# Side-chain changes in a minibinder against the Der KH-like domain

The target was the KH-like domain of the GTPase Der from Salmonella typhi.

Target sequence: RRVSTAMLTRIMTMAVEDHQPPLVRGRRVKLKYAHTGGYNPPIVVIHGNQVKDLPDSYKRYLMNYFRKSLEVMGTPIRIQFKEGE

Starting binder sequence: SEPEEYEKKIDEGFNILFGIIERLRELLKEAKAGDKKVGKEAEKLYKKGKKTRKKALKLIKKLGDKILYFAIEFTFEDVKKLYKKIKKALKKLQ

Modelled complex:
């Protein structure tokens, strides 16, 4: 029922391996780690560099990947992106 | 089991680091607003972050989990960056 940082970061990493984010202005977007942002509704927080520049199509890809991967654990899921420090 | 216990302790380590990051963000805002006295708390949190990272890495290495290895390092990098920003802000107040 609860999801760990380990699980969420593994799902994020698999999603990137299956379909890499596009280059944005010649720069690679880096997804670094994911953790829970809350429960009811379930929120996944993804931290990375240049995440504000991710195209909406890739953000939808990530949302669908997390929904599929966590299907047995709950629905629906929101994703928040946080730029690195 | 032993691997399940390692994962539980690793997740506790991440949660501690997330709490440290949030508190350091607050202290950075306070330093930028002119509070000269945040330095001791920031240093205590940074030292706790170093210790937390070290303990988590030990267990991550026993699991052989390269994904978590980089995740804990990226998380602690945020701790380091926030601490450095606080130190810089405090120097400007001198």
């Amino acid at each position: 029922r609860r999801v760990s940082t380990a699980m969420l970061t593994r799902i994020m990493t698999m999603a990137v391996e299956d379909h890499q984010p596009p280059l944005v202005r010649g720069r690679r977007v880096k997804l670094k780690y994911a953790h829970t942002g809350g429960y009811n509704p379930p929120i996944v927080v993804i931290h990375g560099n240049q995440v504000k520049d991710l195209p909406d199509s890739y953000k939808r890809y990530l949302m669908n990947y997390f929904r599929k991967s966590l299907e047995v654990m709950g629905t629906p899921i929101r994703i928040q992106f946080k730029e690195g420090e | 089991s032993e691997p399940e216990e390692y994962e539980k302790k690793i997740d506790e380590g991440f949660n501690i680091l997330f709490g440290i990051i949030e508190r350091l963000r607050e202290l950075l805002k306070e330093a930028k607003a002119g509070d000269k006295k945040v330095g001791k708390e920031a240093e205590k949190l940074y030292k706790k972050g170093k210790k937390t990272r070290k303990k988590a890495l030990k267990l991550i290495k026993k699991l052989g989990d390269k994904i978590l290895y980089f995740a804990i390092e990226f998380t602690f990098e945020d701790v380091k960056k926030l601490y450095k920003k606080i130190k810089k802000a405090l120097k400007k107040l001198q």

All structures and binding changes were computed predictions of each variant's interface, not measurements.

## Facing the target helix

Trial 1 made two changes in binder helix 3, I67W and L68N. I67 had rested against target T9, R10 and T13, and L68 against target A6. The variant was predicted to rank below its parent, the best design so far. It could not be placed reliably on the target. Added bulk at 67 or lost hydrophobic contact at 68 could have been responsible.

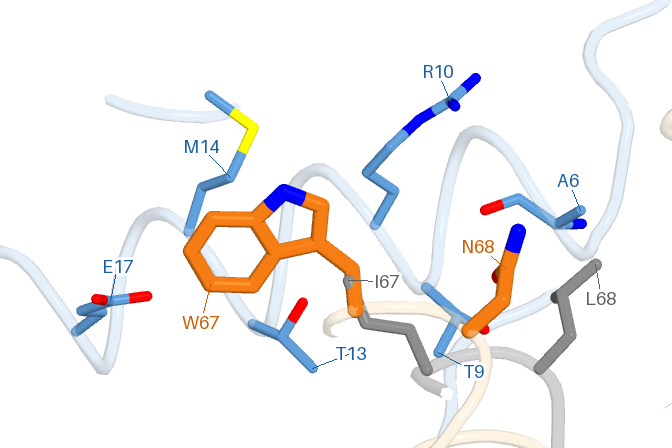
I67W and L68N near target A6, T9, R10 and T13, with old side chains gray, new ones orange and target residues blue. Dashes in these pictures mark polar contacts in a single prediction; the discussion ignores those that don't recur across predictions.

Trial 2, I67E, changed only the isoleucine lying on target T9, R10 and T13. The modelled grip loosened, and no dependable binding position emerged. Any attraction to target R10 apparently could not replace nonpolar packing.

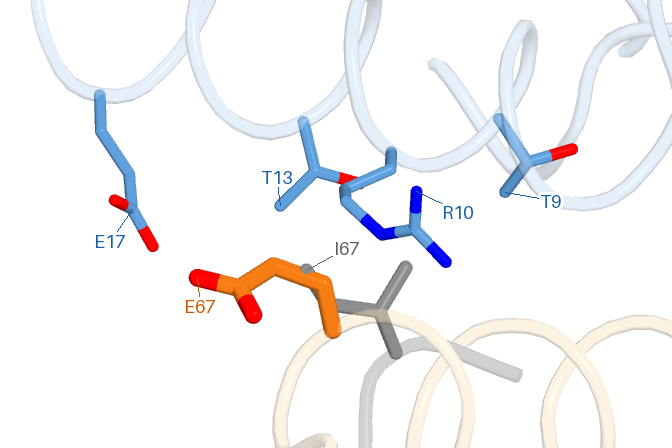
I67E beside target T9, R10, T13 and E17.

Trial 3, F14Y, added a hydroxyl to the helix 1 ring that leaned on target T5. Predicted affinity turned out lower. The docking was uncertain, but the hydroxyl may have lacked room or a hydrogen-bond partner.

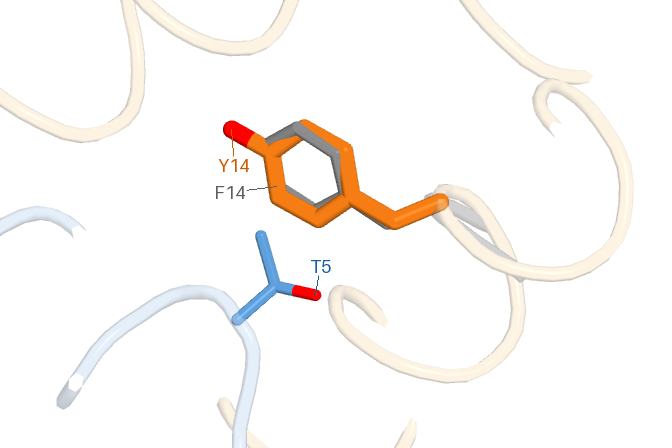
F14Y beside target T5.

Trial 4, I67K, put a positive charge where isoleucine met target T9, R10 and T13. The variant was a weaker predicted binder than the parent, with no settled placement. Since both charges fared poorly, this site probably favored a hydrophobic side chain against the threonine methyls and arginine stem.

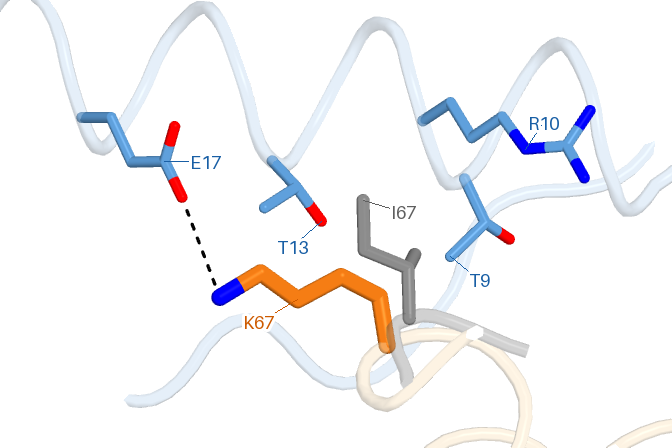
I67K beside target T9, R10, T13 and E17.

## Along the target's strands and tail

In trial 5, K81S replaced a helix 3 lysine that touched target E85 and sat near the like charge of target K32. The binder was predicted to rank above the parent, and the change was kept. Serine still touched target E85 and hydrogen-bonded to its backbone, although binder K85 lost its salt bridge to that residue. The new bond and reduced repulsion plausibly outweighed the loss.

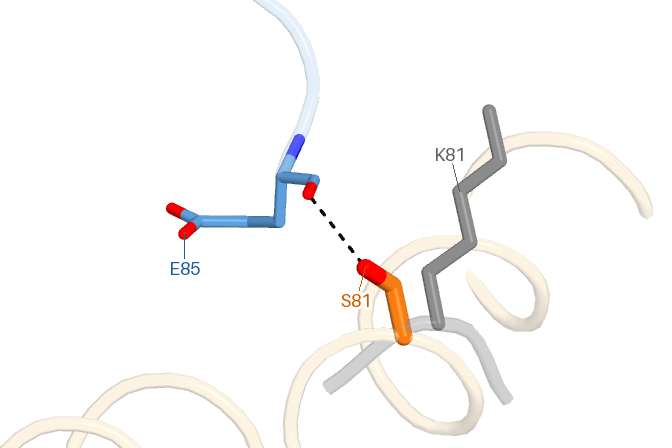
K81S beside target E85.

Trial 6 combined F14I and D78Y. Binder F14 had covered target T5, while D78 in helix 3 hydrogen-bonded to target Y33 and the backbone of target E85. The computed grip loosened sharply, leaving no trustworthy model of the complex. Losing either the ring or the aspartate's bonds might have explained this.

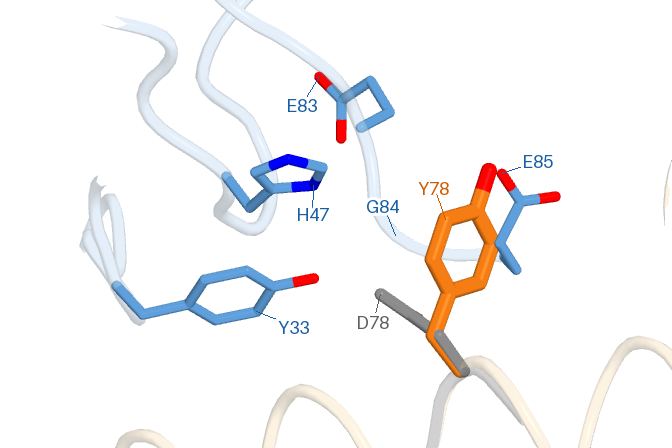
D78Y, laid onto the parent's pose, near target Y33, H47 and E85.

Trial 7 paired F74K with L82N in helix 3. F74 had lain across target K30, K32 and Y33, and L82 against target E85. Predicted affinity came out far lower, and the binding position was unresolved. A lysine between two target lysines probably met repulsion, but its effect could not be separated from that of L82N.

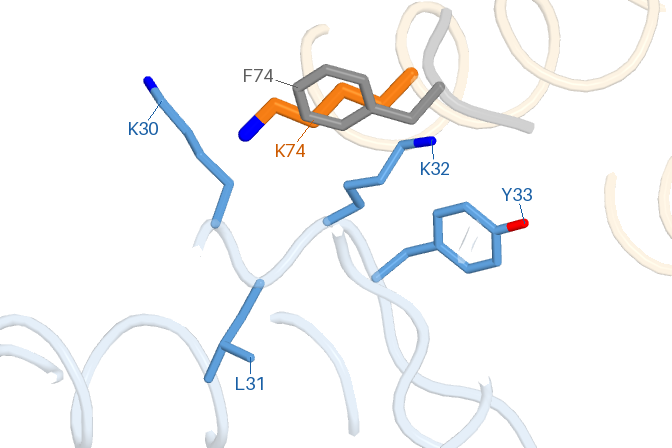
F74K beside target K30, K32 and Y33.

Trial 8, A71L, enlarged a helix 3 alanine that only grazed target T9, K32 and Y33. The variant was predicted to be a much weaker binder. No reliable arrangement emerged, perhaps because leucine needed more room than the gap allowed.

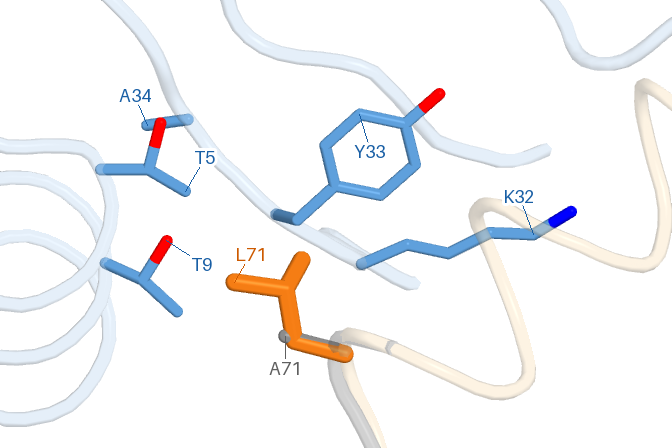
A71L, laid onto the parent's pose, near target T9, K32 and Y33.

## Around the start of the target helix

Trial 9, D11N, neutralized a helix 1 aspartate that touched target S4 and hydrogen-bonded to the backbone of target T5. The binder was predicted to rank far above the parent and took its place. Asparagine bonded instead to the backbone of target A6, binder E7 gained contact with that alanine, and binder R25 no longer sat near target K82. An amide, able to both donate and accept hydrogen bonds, may have seated helix 1 more favorably.

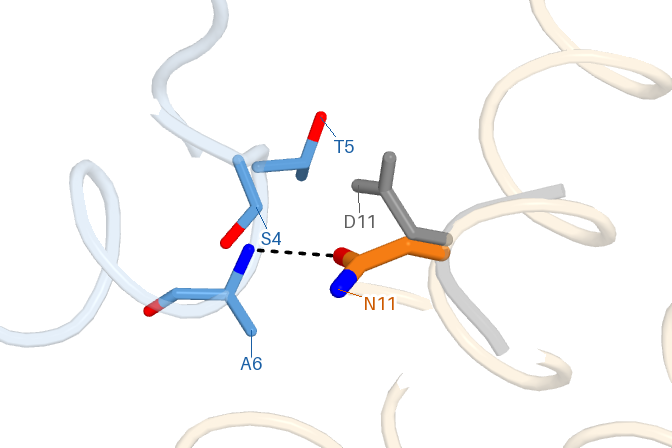
D11N beside target S4, T5 and A6.

Trial 10, A71S, gave a hydroxyl to the alanine skimming target T9, K32 and Y33. The modelled grip loosened greatly, and the binder's placement became doubtful. Together with the leucine result, this suggested a snug site suited to a small, nonpolar residue.

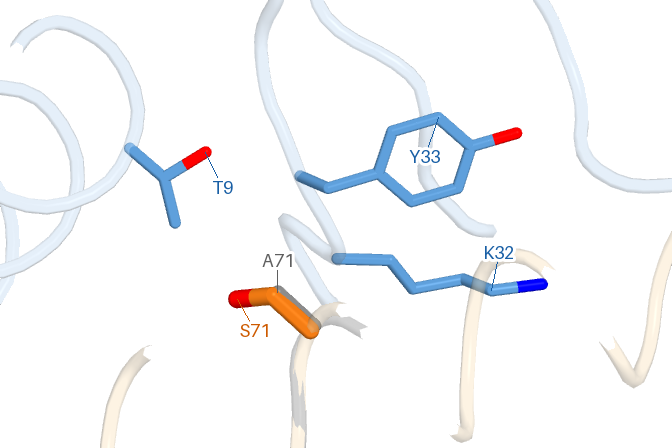
A71S beside target T9, K32 and Y33.

Trial 11, F14Q, exchanged the ring on target T5 for a flexible amide. Computed affinity turned out far lower. The new contacts could not be established, but lost hydrophobic packing was a plausible cause.

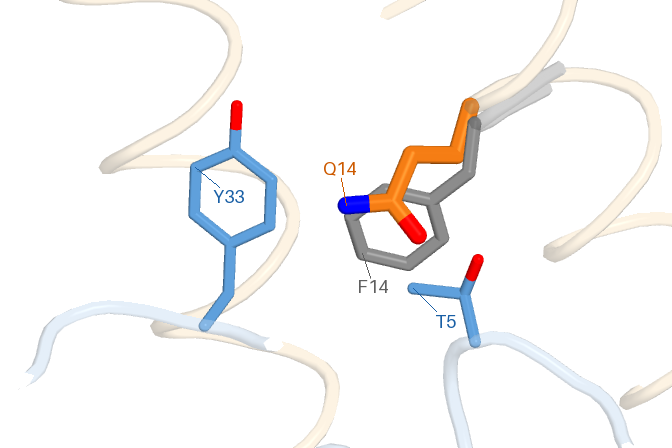
F14Q beside target T5 and Y33.

Trial 12, F14T, replaced that same ring on target T5 with a short, branched side chain. The variant was a far weaker predicted binder, with no convincing fit. Threonine probably filled too little of the space, and the tyrosine result suggested that polarity was also costly.

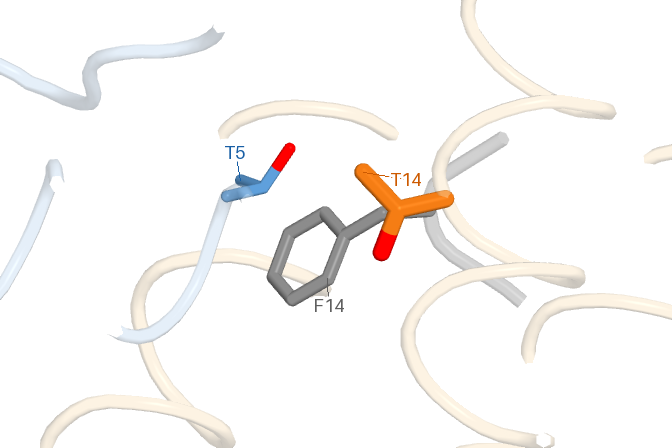
F14T beside target T5.

## Around target Y33 and the interface rim

Trial 13, F74Y, added a hydroxyl to the ring spanning target K30, K32 and Y33. The binder was expected to rank above the parent, and the change was carried forward. Tyrosine preserved the packing and hydrogen-bonded to target K30, while binder R25 again approached target K82. Here the hydroxyl had a polar partner, which may explain the contrast with F14Y.

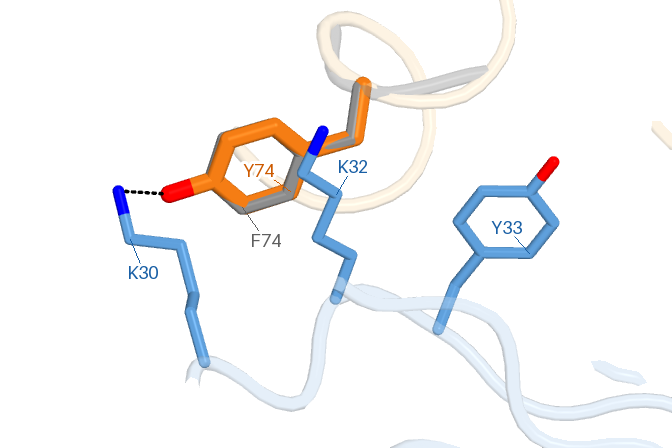
F74Y beside target K30, K32 and Y33.

Trial 14, Y74D, put an acid in place of that tyrosine on target K30, K32 and Y33. The predicted grip loosened. Aspartate formed a salt bridge with target K30 and still touched K32, which also paired with binder D78, but it no longer reached target Y33. The ring's broad contact seemed worth more than these charge pairs.

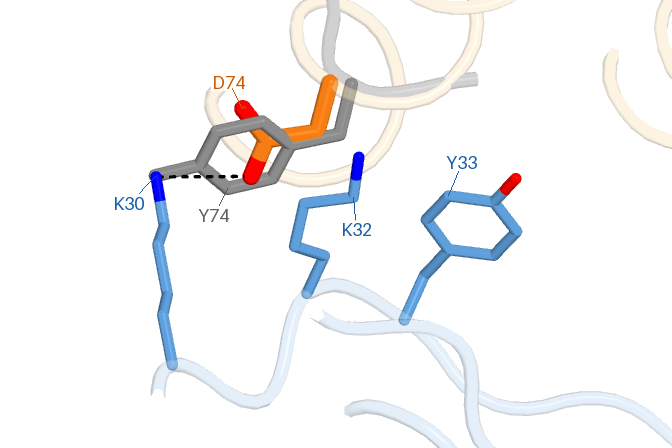
Y74D beside target K30, K32 and Y33.

Trial 15 repeated F14Q, removing the ring on target T5 from a parent that now carried Y74. Predicted affinity was again far lower. Glutamine hydrogen-bonded to target T5, and target Y33 gained packing from binder A71 and a hydrogen bond from binder T75. However, binder E7 lost its contacts with target A6 and R10, and binder N11 lost its bond to target A6. Phenylalanine thus appeared to help hold the neighboring stretch of helix 1 in position.

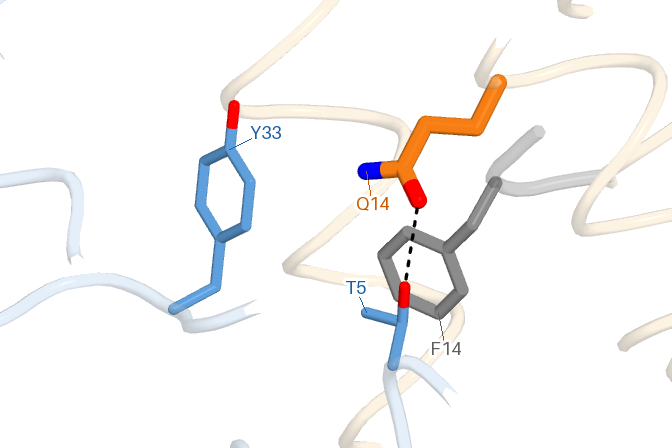
F14Q near target T5 and Y33.

Trial 16 combined I21M in helix 1 with F70D in helix 3. I21 had only brushed target Y33 and E85, and F70 had made no lasting contact. The variant was a stronger predicted binder, and both changes were kept. Methionine lightly touched target Y33, H47 and E85, the aspartate found no consistent partner, and binder N11 gained contact with target S4. These small shifts did not clearly explain the gain, and neither change was tested alone.

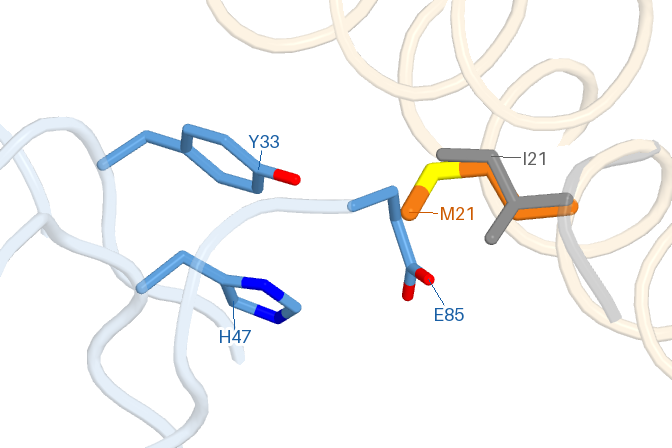
I21M beside target Y33, H47 and E85.

Trial 17, L82D, placed an acid where the helix 3 leucine rested on target E85. The binder was predicted to rank below the parent. The new aspartate made no stable contact, and target E85 lost its interactions with binder R25 and D78. Binder D78 gained contacts with target K32 and Y33, and binder Y74 regained a hydrogen bond to target K30, apparently without compensating. Repulsion between the acids may have displaced the target's tail.

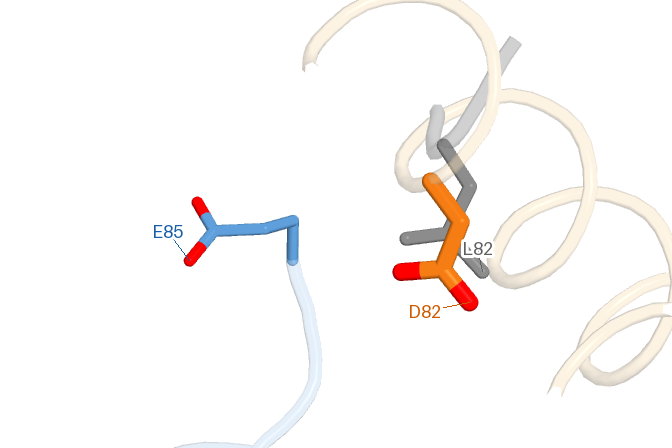
L82D beside target E85.

## The whole interface

The best design came from trial 16. It carried D11N, I21M, F70D, F74Y and K81S, had a confidently modelled interface, and was predicted to bind far better than the start.

Final binder sequence: SEPEEYEKKINEGFNILFGIMERLRELLKEAKAGDKKVGKEAEKLYKKGKKTRKKALKLIKKLGDKILYDAIEYTFEDVKSLYKKIKKALKKLQ

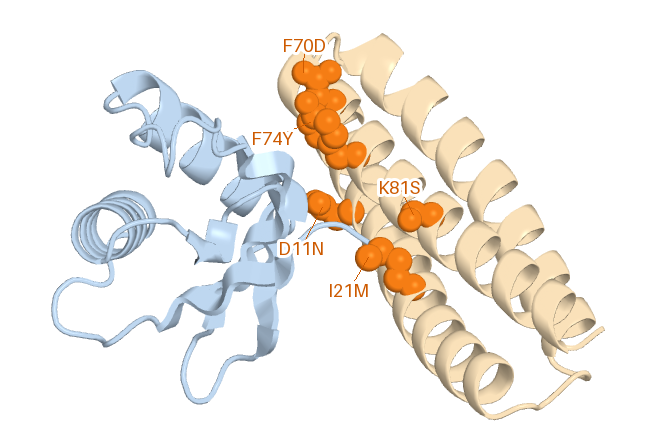
The final complex, with the target pale blue, the binder pale orange and side chains that differ from the start as orange spheres.

The predictions favored a largely nonpolar center on the binder: phenylalanine at 14 against target T5, isoleucine at 67 along the target helix, and a small alanine at 71. Binder position 74 did best with an aromatic ring across target K30, K32 and Y33, preferably tyrosine, although its hydrogen bond was absent from the final model.

At the edges, they favored neutral hydrogen-bonding side chains facing the target backbone, namely binder N11 and S81. Binder D78 and L82 stayed against target E85, while M21 and D70 were supported only as a pair. The salt bridges from binder E7 and D65 to target R10, and the packing of binder F18 on target Y33 and H35, were present at both start and finish but never tested directly.

The predictions argued against charge at binder position 67, polar replacements at 14, extra bulk or a hydroxyl at 71, an acid at 82, and trading the ring at 74 for a salt bridge.